# Minibinder design against a Nitrososphaerota nucleotidyltransferase family protein

Target, a nucleotidyltransferase family protein from Nitrososphaerota (possibly one domain of it): MTQALILAGGRGERLRPITDYVPKPLVPLDNIPLLEWQLRYLQQFDIYDVVICAGYKTELIQNFLNRGRYSQVNISVESEPLGTGGAIKNAANYIHDEFYVLNGDIITDIDINLIKHNHVASVPLRTQFGTLNIKGDSIVEFNEKQIIKDRWINAGIYHFGTDVLKDLPIKGDIERTLFPVWAQKGKLKVAKFPNAKWYSIDSFKDLHKCSSHVRDIITPKSPY

Starting minibinder: MSLEELIDILFKELFEGRSKDGPSDDELEKLFRRYLEENGIDEDDREEMELVYKFFQQALRLYF

Structure prediction before any mutation:
């Protein structure tokens, strides 16, 4: 049975004042908590063994899980900010075998089954503006599309086995610790999703933009 | 009025049953805007203020 970790350790400073009272996983997106959208996403792929990595207002997260038919979902509590790598290592006692890692601020239609062992999901880099190809002082191409072909970003979904745990830091971000080392050793692969819908929720403007699309991105199998 | 006081009012409305004498949605919006002003939250971006209030109302309805 495949497990997933949701990395939800941040305080959500850009979502104040709401996050003074409600942890970021419980901030609503189109009237449904962000965390619940991610749980529904995982359920589309029959992933029910989920661990939430969190450290801020975790009692509220536990209450939500208990009331929302998610009482089997575990919380790995961080007593201090551990970073993304430290959060996964802190959850090691919940991990039995291969597992996915999902950043707690993403909304996407990426097919998680296409992310193979030691792969990091990736989507194209987007820009707010069109771009120029320039040679010397000459403009040689106008690119009006906001998607930059052949530039790929970390989409925040990973697939690992338990051997990753020994290389993770007690404290630190996986992106600054394990990922550079494993990349240099050829141990990290990429799963590319050029046509995926993908949102990173960090601000109220992100919430607003995603709110008009989230029901087209995540189709619930059953009401929750 | 502070946000804690606003939450206390809404907690009573959500968990003890809504009374006909409780604040209306318009009164809640006025209290929230007053909270932002009293706490020095930047009002230069009116669109941002409206988004904050919208999601705050959703959070209050879900949890308090």
């Amino acid at each position: 049975m495949t497990q997933a970790l949701i990395l939800a350790g941040g305080r959500g400073e850009r979502l104040r004042p709401i996050t003074d009272y409600v942890p970021k996983p419980l901030v609503p997106l189109d009237n449904i908590p962000l965390l619940e959208w991610q749980l529904r996403y995982l359920q589309q792929f029959d992933i029910y063994d989920v661990v939430i990595c969190a450290g801020y207002k975790t009692e509220l997260i536990q209450n939500f899980l208990n009331r929302g038919r998610y009482s089997q979902v575990n919380i790995s509590v961080e007593s201090e900010p551990l970073g993304t790598g430290g959060a996964i290592k802190n959850a090691a006692n919940y991990i039995h075998d291969e597992f996915y890692v999902l950043n707690g601020d993403i909304i996407t239609d990426i097919d998680i089954n296409l992310i193979k062992h030691n792969h990091v999901a990736s989507v194209p880099l987007r820009t707010q503006f069109g771009t120029l190809n320039i040679k010397g002082d000459s403009i040689v191409e106008f690119n009006e599309k906001q998607i930059i072909k052949d530039r790929w970003i970390n989409a925040g979904i990973y697939h690992f086995g338990t051997d990753v745990l020994k290389d993770l830091p007690i404290k630190g971000d996986i992106e600054r610790t394990l990922f550079p080392v494993w990349a240099q050793k050829g141990k990290l692969k990429v799963a590319k999703f050029p046509n995926a819908k993908w949102y990173s929720i960090d601000s109220f403007k992100d919430l607003h933009k995603c709110s008009s699309h989230v029901r087209d991105i995540i189709t619930p199998k059953s009401p929750y | 009025m502070s946000l804690e006081e606003l939450i206390d009012i809404l907690f009573k409305e959500l968990f003890e049953g809504r009374s006909k004498d409780g604040p209306s949605d318009d009164e809640l919006e006025k209290l929230f805007r007053r909270y932002l002003e009293e706490n020095g939250i930047d009002e230069d971006d009116r669109e941002e203020m409206e988004l904050v209030y919208k999601f705050f109302q959703q959070a209050l309805r879900l949890y308090f």

All structures and outcomes here are computed predictions, not laboratory measurements.

## Helix 3 and the start of helix 1

Round 1 tried Y35F+A59G. The binder's Y35, in helix 2, had no stable contact with the target, while A59, in helix 3, lay against target P28. The predicted interface was worse than that of the starting design, which was kept. No reliable bound structure emerged. Glycine removes the methyl group that met P28 and tends to loosen helices, a plausible cause, though Y35F may have contributed.

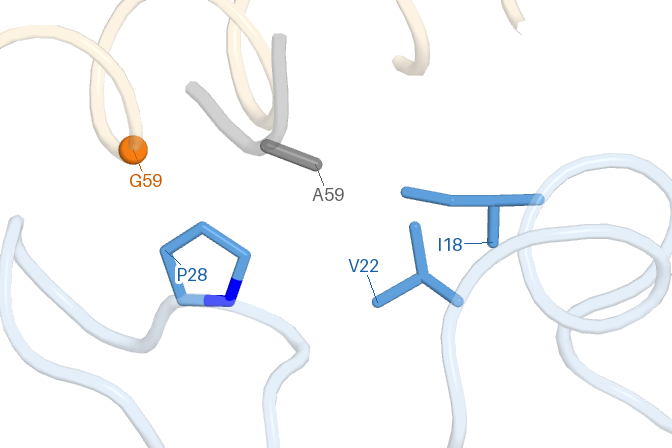
A59G beside target I18, V22 and P28, with the old side chain in gray, the new one in orange and target residues in blue. The close-ups each come from a single predicted structure, whose polar contacts are dashed; the discussion ignores those that don't recur across predictions.

Round 2 tested E4K+E50R. The binder's E4, in helix 1, only grazed target Y21, and E50, in helix 3, made no lasting contact. Bearing these substitutions, the binder was predicted to bind more strongly, and it became the best design so far. K4 formed a salt bridge with target D20, although it also came near the positively charged target R16. R50 stayed out of contact. A positive charge facing D20 is the likeliest explanation, but the two changes were not tested separately.

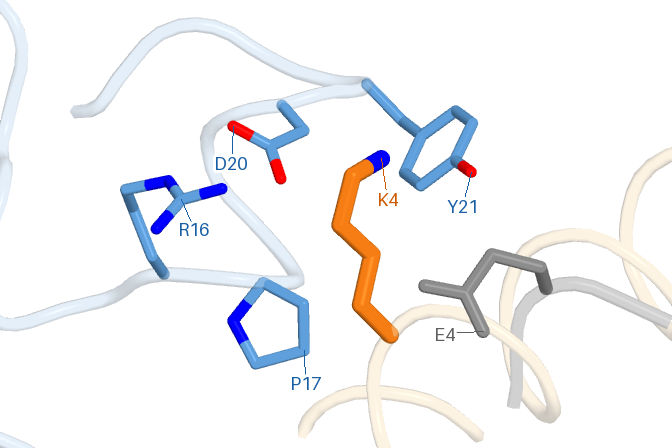
E4K near target R16, P17, D20 and Y21, with the old binder superposed on the new pose.

Round 3 made E48D+F55V+A59M, all in helix 3. E48 had no regular partner, F55 rested on target F204, L207 and H208, and A59 touched target P28. Once these were introduced, the modelled interaction strengthened, and all three were carried forward. D48 brushed target K205, V55 sat against target I18 and F204, and M59 reached target Y21 and V22 as well as P28. The binder's K4 also gained contact with target P17. A smaller side chain at 55 and a longer one at 59 may together have fitted this nonpolar surface better.

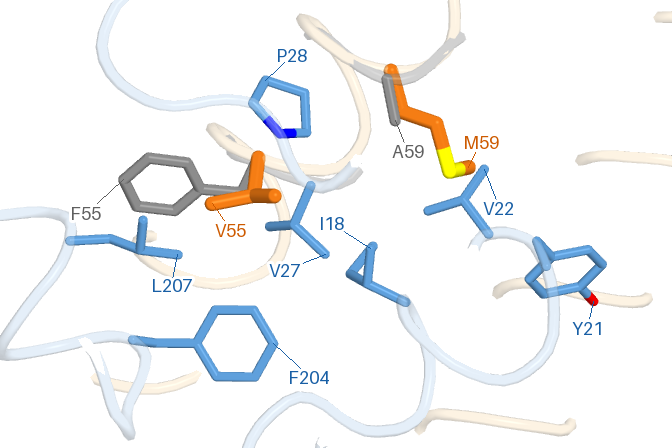
F55V and A59M among target I18, Y21, V22, P28, F204 and L207.

Round 4 combined L51A+V52L+Y63F in helix 3. L51 lay on target F204, K205 and H208, and V52 on target P17, I18 and F204. Y63 touched target V22 and L26 and hydrogen-bonded to the L26 backbone. The predicted interface was far worse than that of the best design so far, and the set was dropped. The binder could not be placed with confidence. L51A removes much of a nonpolar contact, V52L changes a side chain's shape, and Y63F deletes a hydrogen-bonding hydroxyl, so any of them could have mattered.

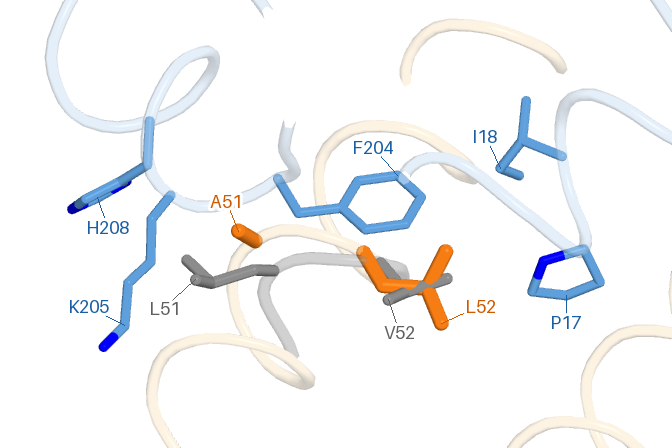
V52L and L51A beside target P17, I18, F204, K205 and H208.

Round 5 introduced I7L+E27A+K30R+V52I. The binder's I7, in helix 1, touched target P17 and Y21, and V52 touched target P17, I18 and F204. E27 and K30, in helix 2, were not part of the interface. This binder was expected to bind more strongly and became the best design so far. L7 and I52 kept their predecessors' partners, and A27 and R30 made no steady contacts. Nearby, the binder's V55 picked up target P28, and its F56 picked up target Y21. Subtly better nonpolar packing may explain the gain, though no single substitution can take the credit.

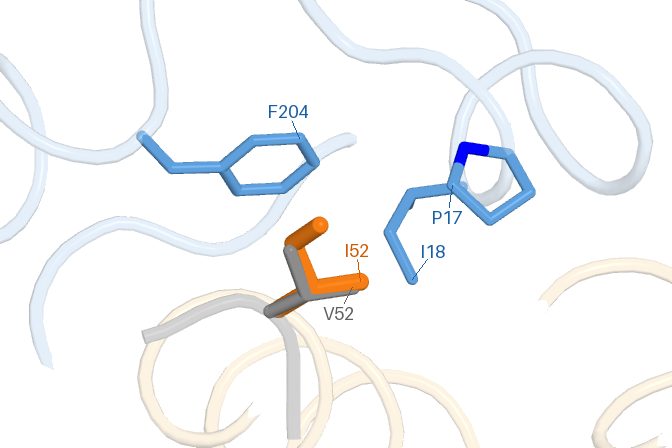
V52I against target P17, I18 and F204.

## The surface around target Y21

Round 6 tried F11Y+F56I. The binder's F11, in helix 1, leaned on target Y21, and F56, in helix 3, on target I18 and Y21. With the pair in place, the computed interaction weakened, and neither was kept. Y11 had no stable contact, and I56 retained only I18. The binder's M59 also lost Y21, I52 lost target P17, and K4 lost its packing against target D20. New contacts from the binder's M59 to target I18 and from Q58 to the target D30 backbone evidently did not compensate. Stripping several partners from the Y21 ring was the likely cost.

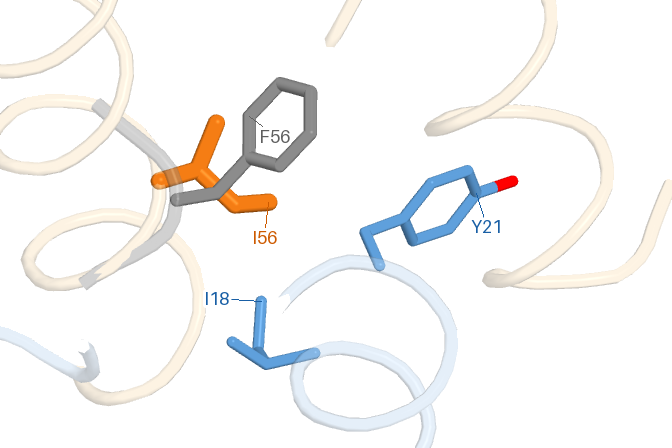
F56I beside target I18 and Y21.

Round 7 tested F11L alone, again replacing the phenylalanine that touched target Y21. The predicted interface was about equal to that of the best design so far, so F11 stayed. L11 still lay against Y21, suggesting that a nonpolar side chain of sufficient reach can serve here without being aromatic.

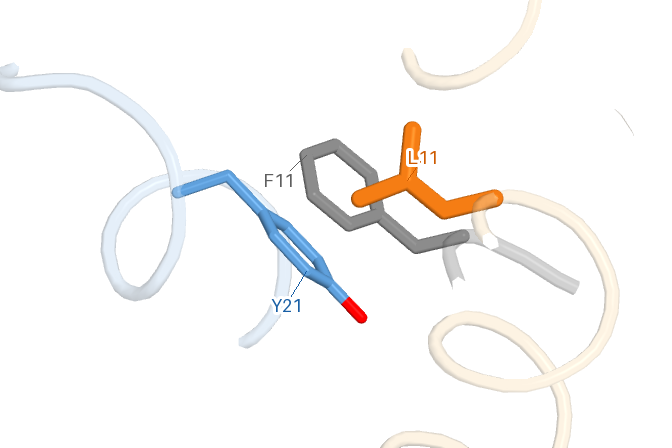
F11L next to target Y21.

Round 8 made L7V, shortening a binder side chain that spanned target P17 and Y21. The resulting binder was predicted to bind less strongly, and L7 was retained. V7 reached only P17. The binder's F56 and M59 also lost Y21, with M59 gaining target I18, and K4 no longer packed against target D20. Leucine's extra length probably helped hold Y21 within a cluster of side chains from both helices.

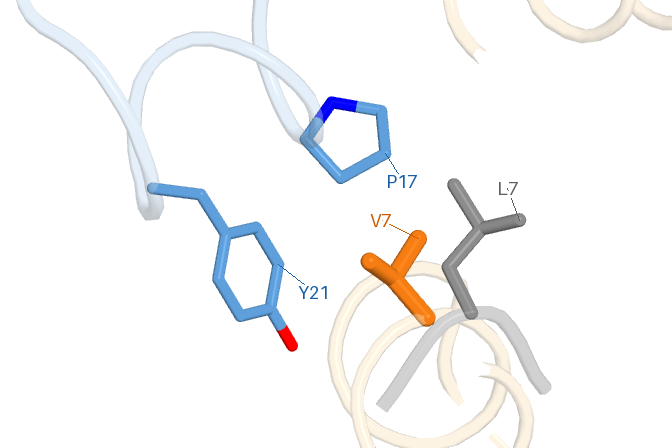
L7V beside target P17 and Y21.

Round 9 paired L7Y+F11Y. The binder's L7 touched target P17 and Y21, and F11 touched Y21. Once both were introduced, the modelled interaction weakened, and they were discarded. Neither tyrosine kept a steady contact, and the binder shifted so that its M1 and Y35 met target Y21 and its I41 met target P17. The binder's D8 lost its hydrogen bonds to Y21, and K4 its packing on target D20. The bulky, hydroxyl-bearing rings apparently did not fit the original arrangement.

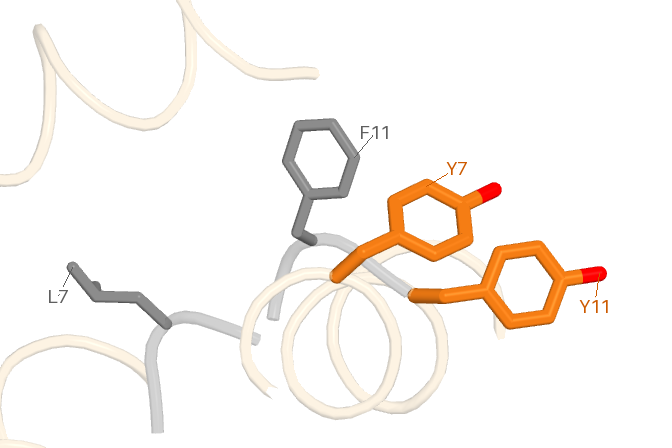
L7Y and F11Y, with the old binder superposed on the new pose and no target residue near enough to draw.

## Target N31 and Y21, and the far end of helix 1

Round 10 tested F11V+Q58K. The binder's F11 touched target Y21, while Q58, in helix 3, lay against target P28 and N31 and hydrogen-bonded to the N31 backbone. The predicted interface was much worse than that of the best design so far, which stood. V11 lost contact with the target. K58 kept the packing but not the hydrogen bond, the binder's R61 lost its own bond to N31, and K4 lost its packing on target D20. Valine was probably too short, and lysine a poor stand-in for the amide, but their shares could not be separated.

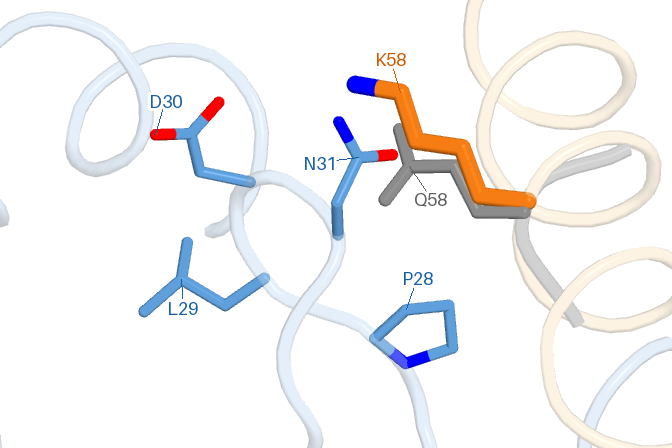
Q58K beside target P28, L29, D30 and N31.

Round 11 tried F15E+G40N. Neither the binder's F15, in helix 1, nor G40, in a loop, had a regular partner on the target. Bearing these substitutions, the binder was predicted to bind more strongly, and both were adopted. E15 and N40 also stayed out of the interface, so the contacts did not explain the gain. An effect on the binder's own fold is possible.

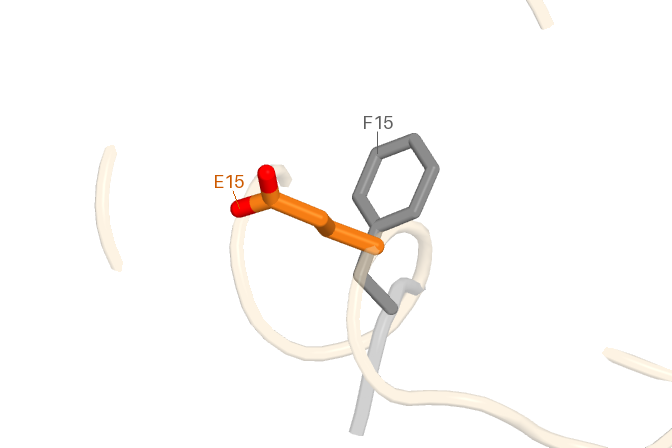
F15E, with no target residue close enough to show.

Round 12 made E15K, reversing the charge of a binder residue that had no stable contact. The computed interaction persisted essentially unaltered, and E15 was left in place. K15 made no contact either, so the preceding gain probably did not depend on a negative charge there.

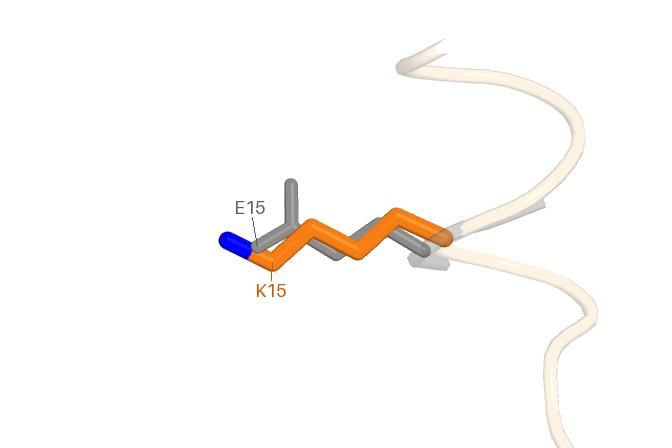
E15K, with no target residue within drawing distance.

Round 13 combined D8S+Q58E. The binder's D8, in helix 1, hydrogen-bonded to target Y21 through both its backbone and its side chain. Q58 touched target P28 and N31 and bonded to the N31 backbone. The predicted interface was far worse than that of the best design so far, and the pair was rejected. S8 merely skimmed Y21, and the binder's F56 lost that residue, whereas E58 kept the glutamine's contacts. This pointed toward the missing D8 bonds, although a new negative charge near target D30 may also have hurt.

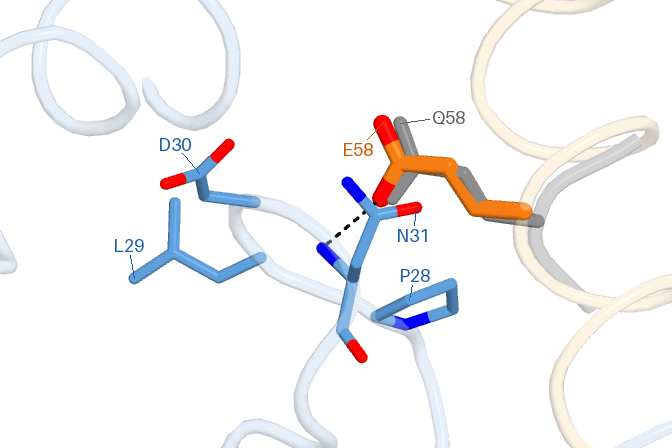
Q58E near target P28, L29, D30 and N31.

Round 14 tested D8L alone, replacing the aspartate that hydrogen-bonded to target Y21. This binder was expected to bind far less strongly, so D8 remained. L8 packed against Y21 but formed no hydrogen bond. The binder's F56 lost target I18 and Y21, and M59 traded Y21 for I18. The D8 bonds seem to have positioned Y21 for its other partners, a job that nonpolar contact could not do.

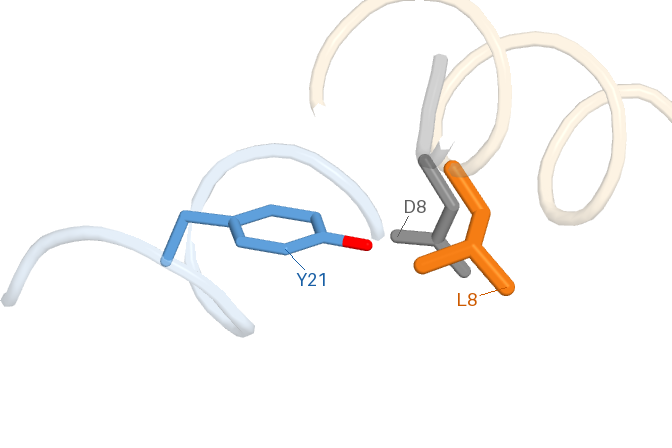
D8L against target Y21.

## Helix 3 and its partners in helix 1

Round 15 tried D8M+I52L. The binder's D8 was bonded to target Y21, and I52 lay on target P17, I18 and F204. With these substitutions, the modelled interaction weakened sharply, and both were dropped. M8 hardly reached Y21, while L52 kept all three partners. The binder's K4 lost its salt bridge to target D20, and F56 lost target I18 and Y21, although M59 gained I18 and Q58 bonded to the target D30 backbone. Losing D8 was again the likely cause, but leucine at 52 was never tested alone and could have contributed.

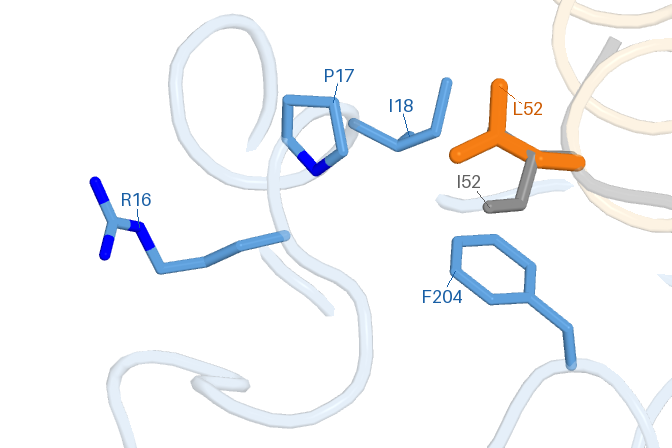
I52L among target R16, P17, I18 and F204.

Round 16 made R46A in helix 3, where the binder's arginine had no lasting contact with the target. The predicted interface was better than that of the best design so far, and the substitution was kept. A46 was likewise out of contact, leaving no direct explanation. Alanine favors helices and may have steadied this one.

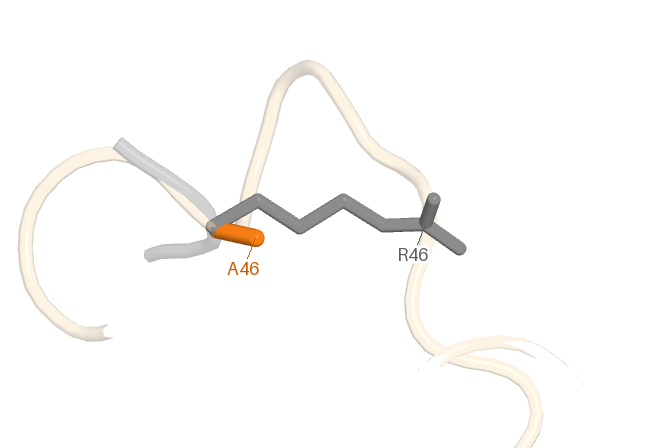
R46A, with no target residue close enough to draw.

## The whole interface

The best design overall came from round 16 and carried E4K+I7L+F15E+E27A+K30R+G40N+R46A+E48D+E50R+V52I+F55V+A59M. Its interface was predicted with confidence and was far better than that of the starting design.

Final sequence: MSLKELLDILFKELEEGRSKDGPSDDALERLFRRYLEENNIDEDDAEDMRLIYKVFQQMLRLYF

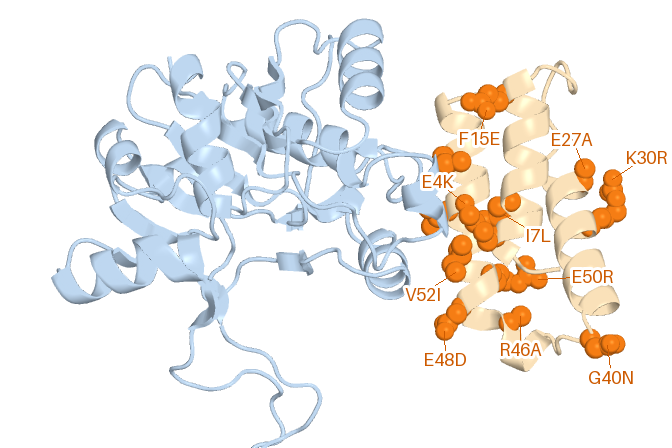
The final complex, with the target in pale blue, the binder in pale orange and side chains that differ from the start as orange spheres.

## What the predictions favor

The predictions favored a binder that surrounded target Y21 from two helices. Aspartate at binder position 8 supplied the hydrogen bonds, while L7, F56, M59 and phenylalanine or leucine at 11 supplied nonpolar packing. Lysine at 4 paired with target D20.

Along binder helix 3, the favored designs covered target P17, I18, P28 and F204 with the aliphatic L51, I52 and V55. Further along, the binder's Q58 and R61 hydrogen-bonded to target N31, L62 lay on target P28, N31 and P33, and Y63 bonded to the target L26 backbone. Binder positions outside the interface were also worth varying.

The clearest things to avoid were replacing the binder's D8 and shortening L7. Designs with tyrosine at 7 or 11, valine at 11, alanine at 51, leucine at 52, isoleucine at 56, a charge at 58, glycine at 59 or phenylalanine at 63 were also predicted to bind less well, but each of these was tested only alongside other substitutions.